# Nanobody substitutions at an interface with ribosomal protein uL18

The target is the large ribosomal subunit protein uL18 from Mycoplasmoidaceae.

Target sequence: MKRINFSRAKQRALRAKRLHVKIRNLQLAANKPVLVITKTNAHIWAQLICYNKNITLASSSSVQLDLQNGNKDNARLVGVDIAKKALAQGFKQVIFNKNGAKYHGRIKALADAAREAGLEF

Starting nanobody, numbered sequentially along the chain: QVQLVESGGGLVQAGDSLRLSCAASGRTISDYNMAWFRQAPGKEREFVAAIISIVDRAYYADSVRGRFTISKDNAKNTVNLRMNSLKSEDTAIYYCAAVGPYDFRGLRRPEGYDYWGQGTQVTVSS

Folding the sequences together gives this model.
């Protein structure tokens, strides 16, 4: 019988899946939208999602803001933009989902700026 | 309400330096996102430089990087554009633009800015 080796990418995917299920259940119980963060080496995206209604309430990204990349400073700008869009729709309290990534660097920069702009999570 | 007035334009020779100033009134602009755009004859208004207040960072178009410097003078409530090593391609009307600190919605597009000056002509002869 051959041993099965998991890649680092597969292990990240499994961790992200377990976190997604947990956050969806918390969102359903708390009736709050979820702020979902996705990043690549090149850019960073934020989406505000309501799983109760299966809709995206707002989105922002370093691409949408016409920024050259998704570095820490540009991630802060994405954080301000998504926070402003959420607040404009009356959503102040959200559930934060970093999609399995660690809370540091660009994701932390985005989240800190979103909190400074008035989001609570 | 913010009102913006540019000054410092003129006719210069290629290789010269020039300093544009944008005076703001009606509000203190220290937290505003400030930008310079330019429009050459027959072309659309294009991004030159910006200071984005929440990150305290300057951004430049590739065509001016290393030659132009944007800065704020909060005491005078102005934003300035120092233009070095001017080229004939820099000939344009230069516009100052502004948007509130939490109204940032894009860096390089004119639609991202709410307040505009009347413009100042810069002409670079070879």
């Amino acid at each position: 019988m051959k041993r099965i080796n998991f890649s680092r990418a597969k292990q990240r995917a499994l961790r992200a899946k377990r976190l997604h299920v947990k956050i969806r259940n918390l969102q359903l119980a708390a009736n709050k939208p979820v702020l979902v963060i996705t990043k690549t080496n090149a850019h960073i995206w934020a989406q505000l999602i309501c799983y109760n209604k299966n809709i995206t309430l707002a989105s922002s990204s370093s691409v949408q803001l016409d920024l050259q990349n998704g570095n820490k400073d540009n991630a802060r700008l994405v954080g301000v933009d998504i926070a402003k869009k959420a607040l404009a729709q009356g959503f102040k309290q959200v559930i934060f989902n970093k999609n399995g990534a660690k809370y540091h660097g660009r994701i932390k920069a985005l989240a800190d700026a979103a909190r400074e702009a008035g989001l609570e999570f | 309400q913010v009102q913006l007035v540019e000054s410092g334009g003129g006719l210069v020779q290629a290789g010269d330096s020039l300093r544009l100033s944008c005076a703001a009134s009606g509000r203190t602009i220290s937290d505003y996102n400030m930008a310079w755009f330019r429009q050459a004859p027959g072309k659309e208004r294009e991004f030159v430089a910006a200071i984005i207040s929440i990150v305290d960072r300057a951004y430049y178009a590739d065509s001016v990087r290393g030659r132009f410097t944007i800065s704020k003078d909060n005491a005078k409530n102005t934003v300035n554009l120092r233009m070095n090593s001017l080229k004939s391609e820099d000939t344009a009307i230069y516009y100052c633009a502004a948007v509130g600190p939490y109204d940032f919605r894009g860096l390089r597009r004119p639609e991202g800015y709410d307040y505009w000056g009347q413009g100042t002509q810069v002409t670079v002869s070879s």

All structures and binding effects described here, however plausible, are computed rather than measured.

## The Leu67 loop and the Asp73 helix

With R105F/G106W/L107I, the binder likely ranks far below the starting design, which serves as the reference. In the reference CDR3, Arg105 grazes target Leu65 and Asp81, Gly106 grazes Leu65, and Leu107 rests against Leu67 in a target loop. The variant cannot be placed reliably on the target. Aromatic rings may crowd this stretch, and the loop may need the flexibility of glycine, but the effects cannot be separated.

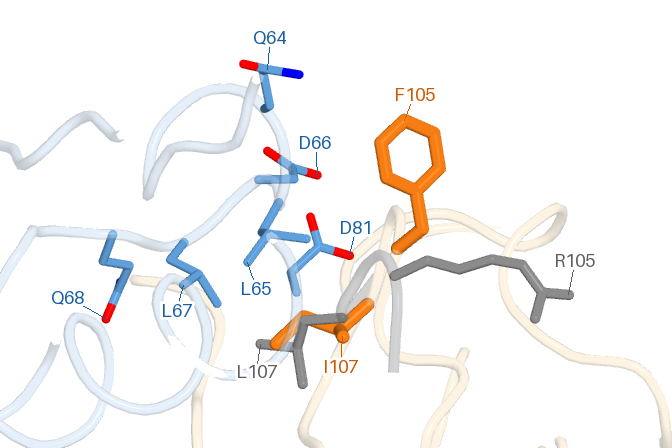
L107I and R105F near target Leu65, Leu67 and Asp81, with old side chains in gray, new ones in orange and target residues in blue. These views use one predicted model apiece and draw its polar contacts as dashes; some don't hold up in repeat predictions, and the text doesn't count them.

For I54L/R57F, the predicted binding outlook is strongly negative. In CDR2, Ile54 lies against target Leu77 and Val80, while Arg57 forms a salt bridge with Asp73. No dependable pose emerges for the variant. Leucine preserves the hydrophobic character of position 54, whereas phenylalanine cannot pair with a carboxylate, making the lost charge the more plausible cause.

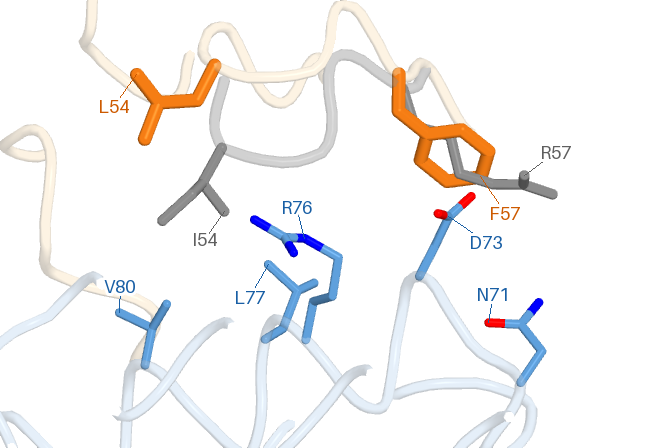
I54L and R57F, overlaid on the reference pose, near target Asp73, Leu77 and Val80.

R57P, when placed in the reference, shifts predicted binding sharply for the worse. This substitution alone leaves the binding mode uncertain. Proline removes the side chain that pairs with target Asp73 and also restricts the backbone, so both charge and CDR2 shape may contribute.

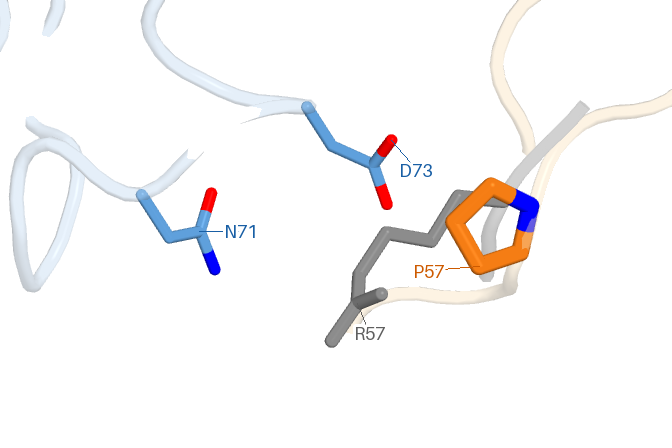
R57P, overlaid on the reference pose, beside target Asn71 and Asp73.

What R57K/R108L does to predicted binding is weaken it. Lysine retains a positive charge where Arg57 meets target Asp73, but leucine removes one where CDR3 Arg108 lies against Asp66. The complex is not modelled with confidence. A hydrocarbon beside an acidic loop residue is the likelier mismatch, although neither substitution is tested alone.

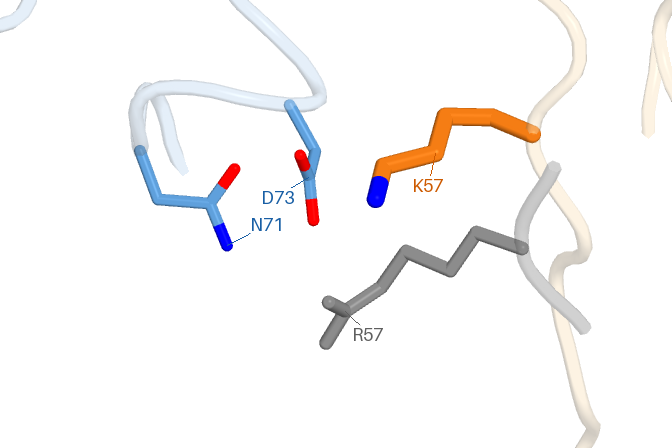
R57K beside target Asn71 and Asp73.

## Contacts around Asn74, Lys84 and Asp66

Relative to the reference, Y59N/Y102T is predicted to make a much poorer binder. Binder Tyr59, in CDR2, hydrogen-bonds to target Asn74, and Tyr102, in CDR3, contacts Ala117. The variant has no well-defined position on the target. Both replacements remain polar but are considerably shorter, and they may fail to span the distances that the tyrosines cover.

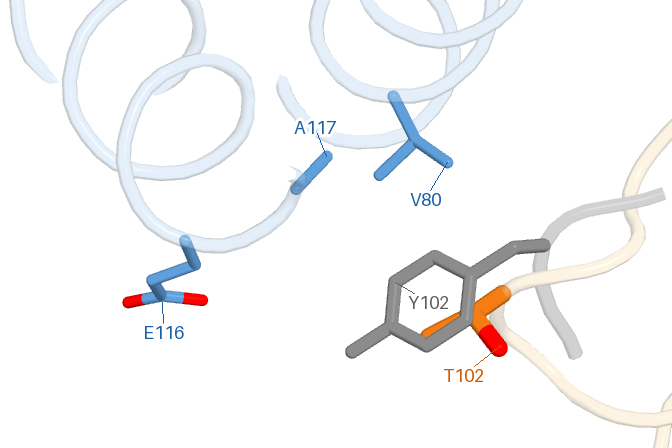
Y102T near target Val80, Glu116 and Ala117.

With P101R/D103W/R108K, the binder likely ranks above the reference. Within CDR3, Pro101 only brushes target Val80, and the replacing arginine finds no persistent partner. Asp103 gives up its salt bridge with target Lys84, against which Trp103 now packs, while Lys108 maintains the contact with Asp66. A broad indole ring can cover the aliphatic part of a lysine, which may outweigh the lost ion pair, but the gain belongs to the substitutions as a group. All three are carried forward in the new reference.

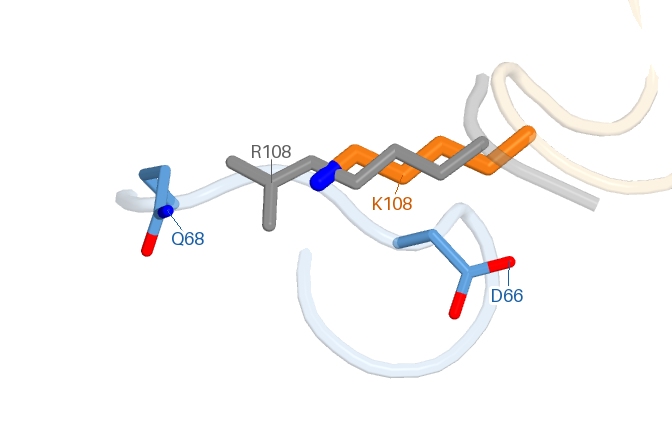
R108K beside target Asp66 and Gln68.

## Leu77 and the surrounding charged residues

The predicted binding outlook for I54L/R57K is positive. In the current reference, binder Ile54 packs only against target Val80, whereas Leu54 reaches Leu77 as well. Lys57 merely skims Asn71 and Asp73, without the salt bridge made by arginine. Fuller coverage of the hydrophobic helix face may compensate for that loss.

Each substitution has already appeared in a variant with weaker predicted binding, which points toward their earlier partners, R57F and R108L, though the CDR3 background has also changed. This variant becomes the reference.

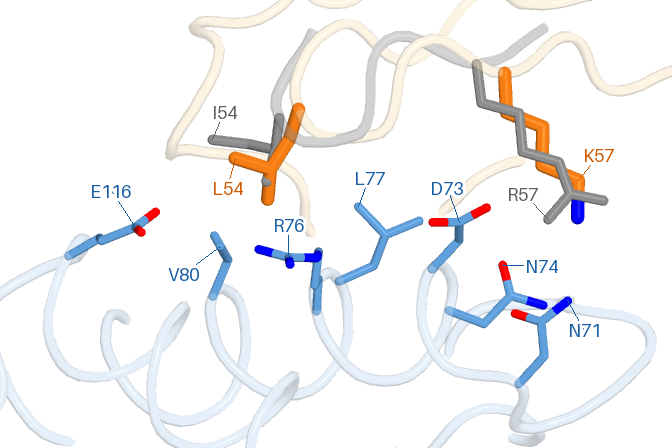
I54L and R57K near target Asn71, Asp73, Leu77 and Val80.

Introducing I52F/Y102K/R109H into the reference shifts predicted binding very unfavorably. Beforehand, CDR2 Ile52 sits on target Leu77, Tyr102 lies against Glu116, and CDR3 Arg109 forms a salt bridge with Asp66. Afterward, no reliable complex is obtained. Phenylalanine may be too bulky beside Leu77, and the shorter, mostly neutral histidine is a poor substitute in an ion pair. Any attraction between Lys102 and Glu116 is insufficient to rescue the combination.

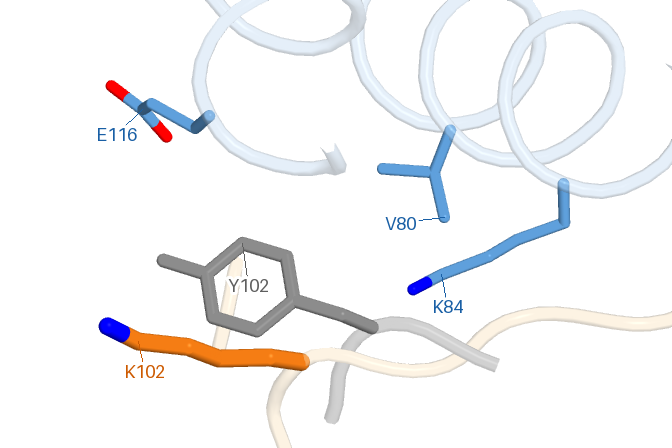
Y102K near target Val80, Lys84 and Glu116.

The expected effect of W103R/R105Y/K108R on binding is to weaken it greatly. The variant removes the indole from target Lys84, puts a ring where Arg105 lightly touches Leu65 and Asp81, and restores arginine beside Asp66. Its pose is unresolved. Since the starting design accommodates Arg108, suspicion falls mainly on the other substitutions, including the placement of a positive charge next to Lys84.

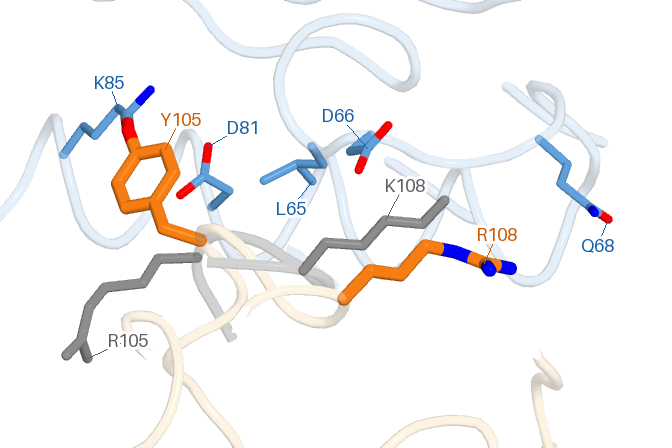
R105Y and K108R near target Leu65, Asp66, Gln68 and Asp81.

Compared with the reference, L54I/W103R makes the nanobody a far poorer predicted binder. It alters both the Leu54 contact with target Leu77 and Val80 and the Trp103 contact with Lys84, and no convincing pose remains. Isoleucine is compatible with the earlier references, so repulsion between binder Arg103 and Lys84 is the more attractive explanation. The reversion may nevertheless add to the loss.

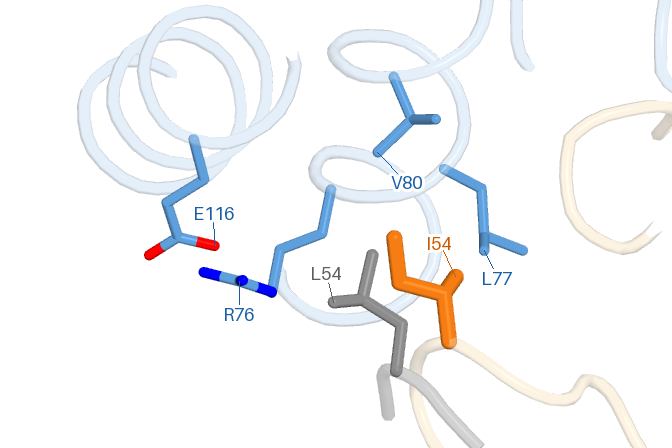
L54I near target Arg76, Leu77, Val80 and Glu116.

With L54I/F104W/R109A, the binder likely falls far below the reference. Besides the reversion at position 54, the variant enlarges CDR3 Phe104, which lies against both target Leu65 and Leu77, and removes the Arg109 salt bridge with Asp66. Its placement on the target is uncertain. Tryptophan may not fit between the leucines, and alanine offers nothing to the acidic loop, so several causes are possible.

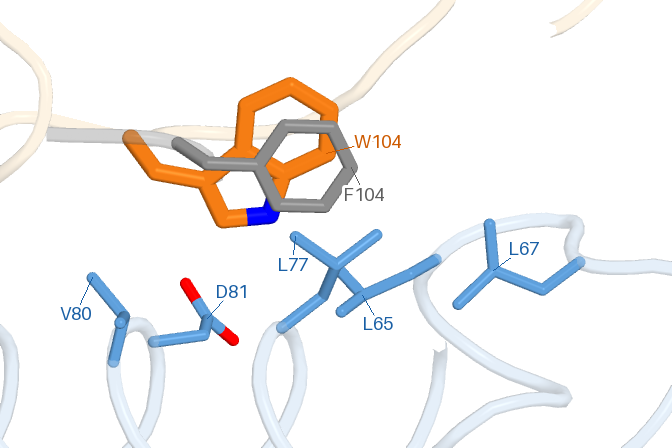
F104W near target Leu65, Leu67 and Leu77.

## Asp73 and the surface between Leu65 and Leu77

For K57T, the binding outlook is likely negative. Binder Lys57 makes only glancing contact with target Asn71 and Asp73, and Thr57 retains a faint contact with Asp73 alone. This small change in contacts hardly accounts for the result. A long, positive side chain may attract the aspartate even without a stable salt bridge, an inference consistent with the phenylalanine and proline variants.

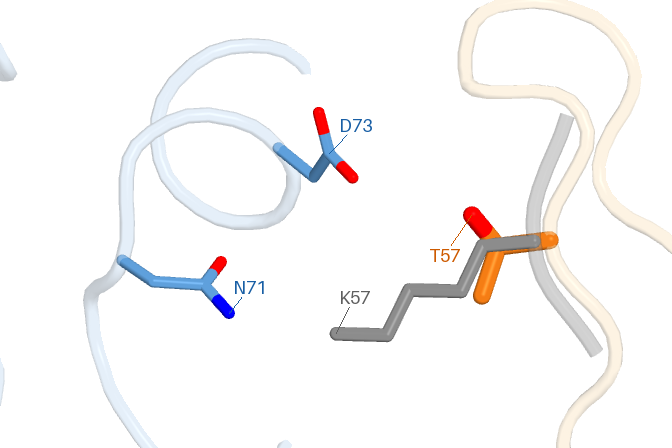
K57T beside target Asn71 and Asp73.

R105Y, placed alone in the reference, produces a large unfavorable shift in predicted binding. Binder Arg105 has only marginal contact with target Leu65 and Asp81, yet its replacement leaves no trustworthy pose. The direct contacts do not explain so large an effect. Arginine may complement the charge of Asp81 or support the CDR3 conformation, or a ring may simply not fit. This substitution could also suffice to explain the result for W103R/R105Y/K108R.

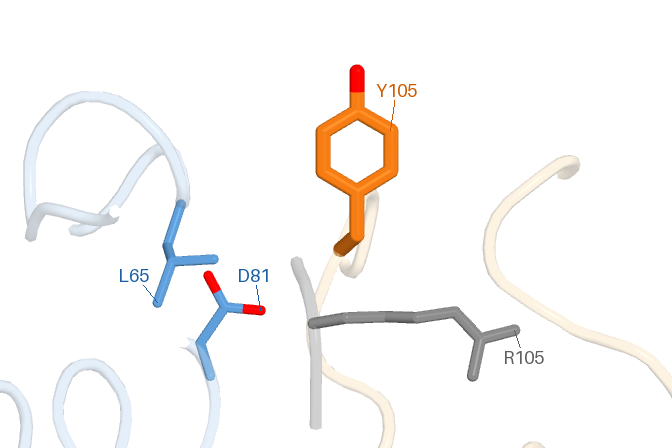
R105Y near target Leu65 and Asp81.

V55S/L107R is predicted to weaken binding severely. In the reference, CDR2 Val55 nestles against target Asp73, Arg76 and Leu77. Binder Leu107 contacts Leu67 and forms a backbone-to-backbone hydrogen bond with Leu65. The variant yields no settled binding mode. Both substitutions replace an aliphatic side chain with a polar one beside a target leucine, which probably sacrifices hydrophobic packing.

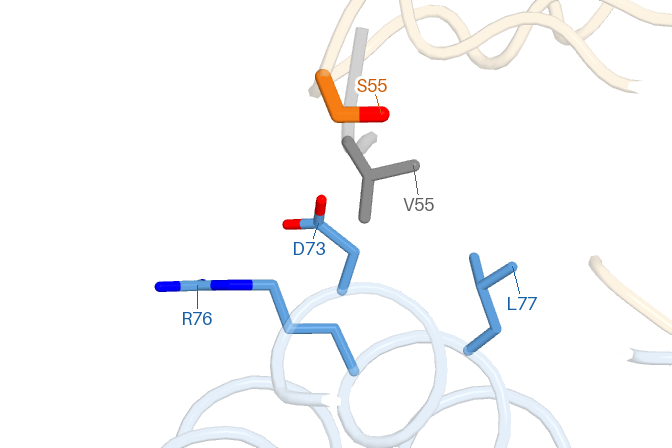
V55S, overlaid on the reference pose, near target Asp73, Arg76 and Leu77.

Relative to the reference, I52T/F104Y gives a much poorer binder in prediction. Binder Ile52 and Phe104 both rest on target Leu77, with Phe104 also reaching Leu65, and the variant cannot be positioned with confidence. Each substitution introduces a hydroxyl group at this nonpolar surface. Burying such groups without hydrogen-bond partners is costly and could explain the loss, though their individual contributions are unknown.

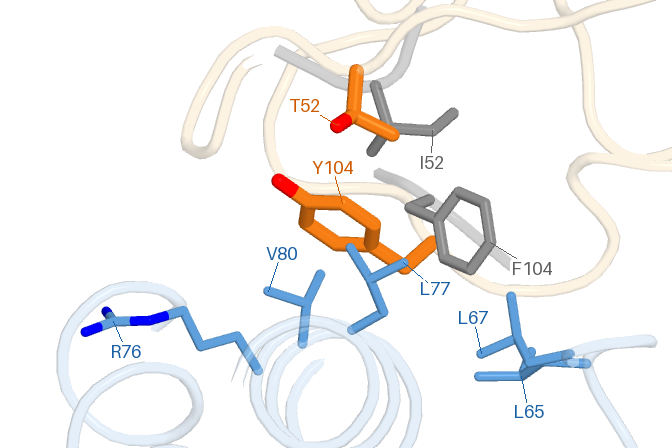
I52T and F104Y, overlaid on the reference pose, near target Leu65, Leu67 and Leu77.

## The Glu116 side of the interface

With Y102L, the binder likely ranks above the reference. Leu102 packs against target Glu116, as the tyrosine does, and the visible gains occur elsewhere: binder Arg101 now forms a salt bridge with Glu116, and Lys57 forms one with Asp73. The more compact hydrophobic side chain may let the loops settle so that these charges meet. Y102L is retained in the new reference.

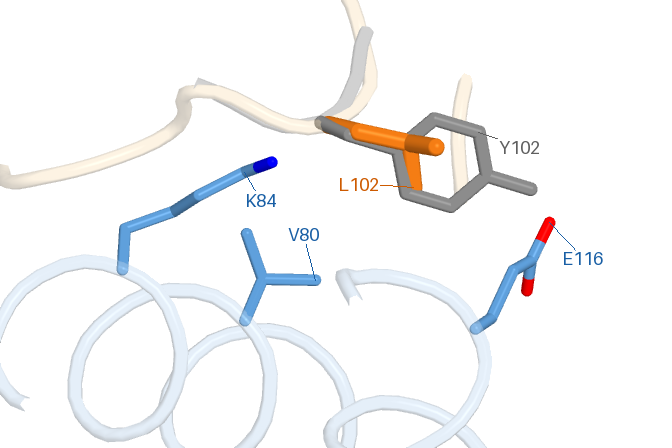
Y102L near target Val80, Lys84 and Glu116.

The predicted outlook for Y59L/L102D/W103Y is strongly negative. Leucine cannot reproduce the hydrogen bond from binder Tyr59 to target Asn74, aspartate brings a like charge to the Leu102 contact with Glu116, and tyrosine offers Lys84 a smaller ring than Trp103 does. No secure pose is found. Any of these changes could contribute, and the reference is unchanged.

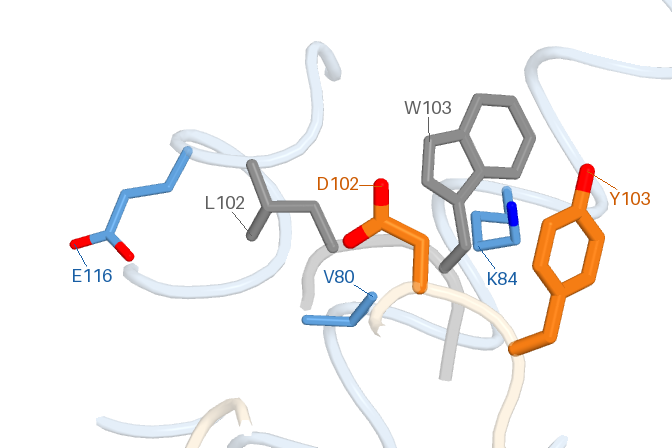
L102D and W103Y near target Val80, Lys84 and Glu116.

## The interface as a whole

The best design carries I54L/R57K/P101R/Y102L/D103W/R108K. It is predicted to bind far better than the starting nanobody, and its interface is modelled with confidence.

Final sequence: QVQLVESGGGLVQAGDSLRLSCAASGRTISDYNMAWFRQAPGKEREFVAAIISLVDKAYYADSVRGRFTISKDNAKNTVNLRMNSLKSEDTAIYYCAAVGRLWFRGLKRPEGYDYWGQGTQVTVSS

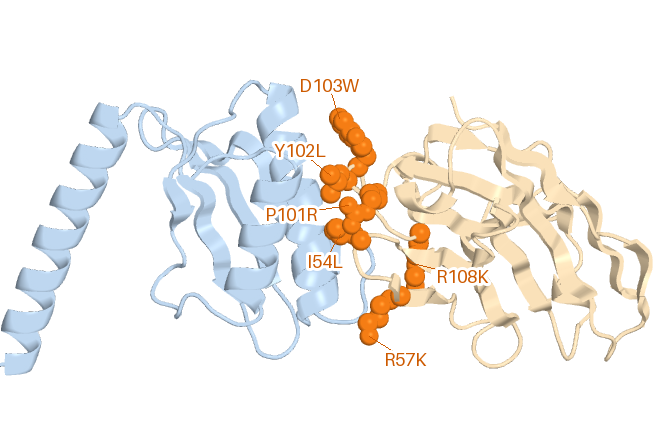
The final complex, with the target in pale blue, the binder in pale orange and side chains that differ from the start as orange spheres.

The predictions favor a hydrophobic center covering target Leu77, Leu65 and Leu67. The binder supplies it through aliphatic Ile52, Leu54, Val55 and Leu107 together with the ring of Phe104. Variants that add polarity at these positions, or larger rings at 52 and 104, fare poorly, although always with more than one substitution present.

Around this center, the predictions favor long, positive side chains facing the target's acidic residues: binder Lys57 at Asp73, Arg101 at Glu116, and Lys108 and Arg109 at Asp66. Arg105 is also worth preserving despite its slight contact. The favored design further uses leucine at 102 against Glu116, tryptophan at 103 against Lys84, and the hydrogen bond from Tyr59 to Asn74.

The clearest changes to avoid, because they are tested singly, are proline or threonine at binder position 57 and tyrosine at 105. Combined variants also argue, less directly, against arginine facing target Lys84, aspartate facing Glu116 and the removal of positive charge beside Asp66.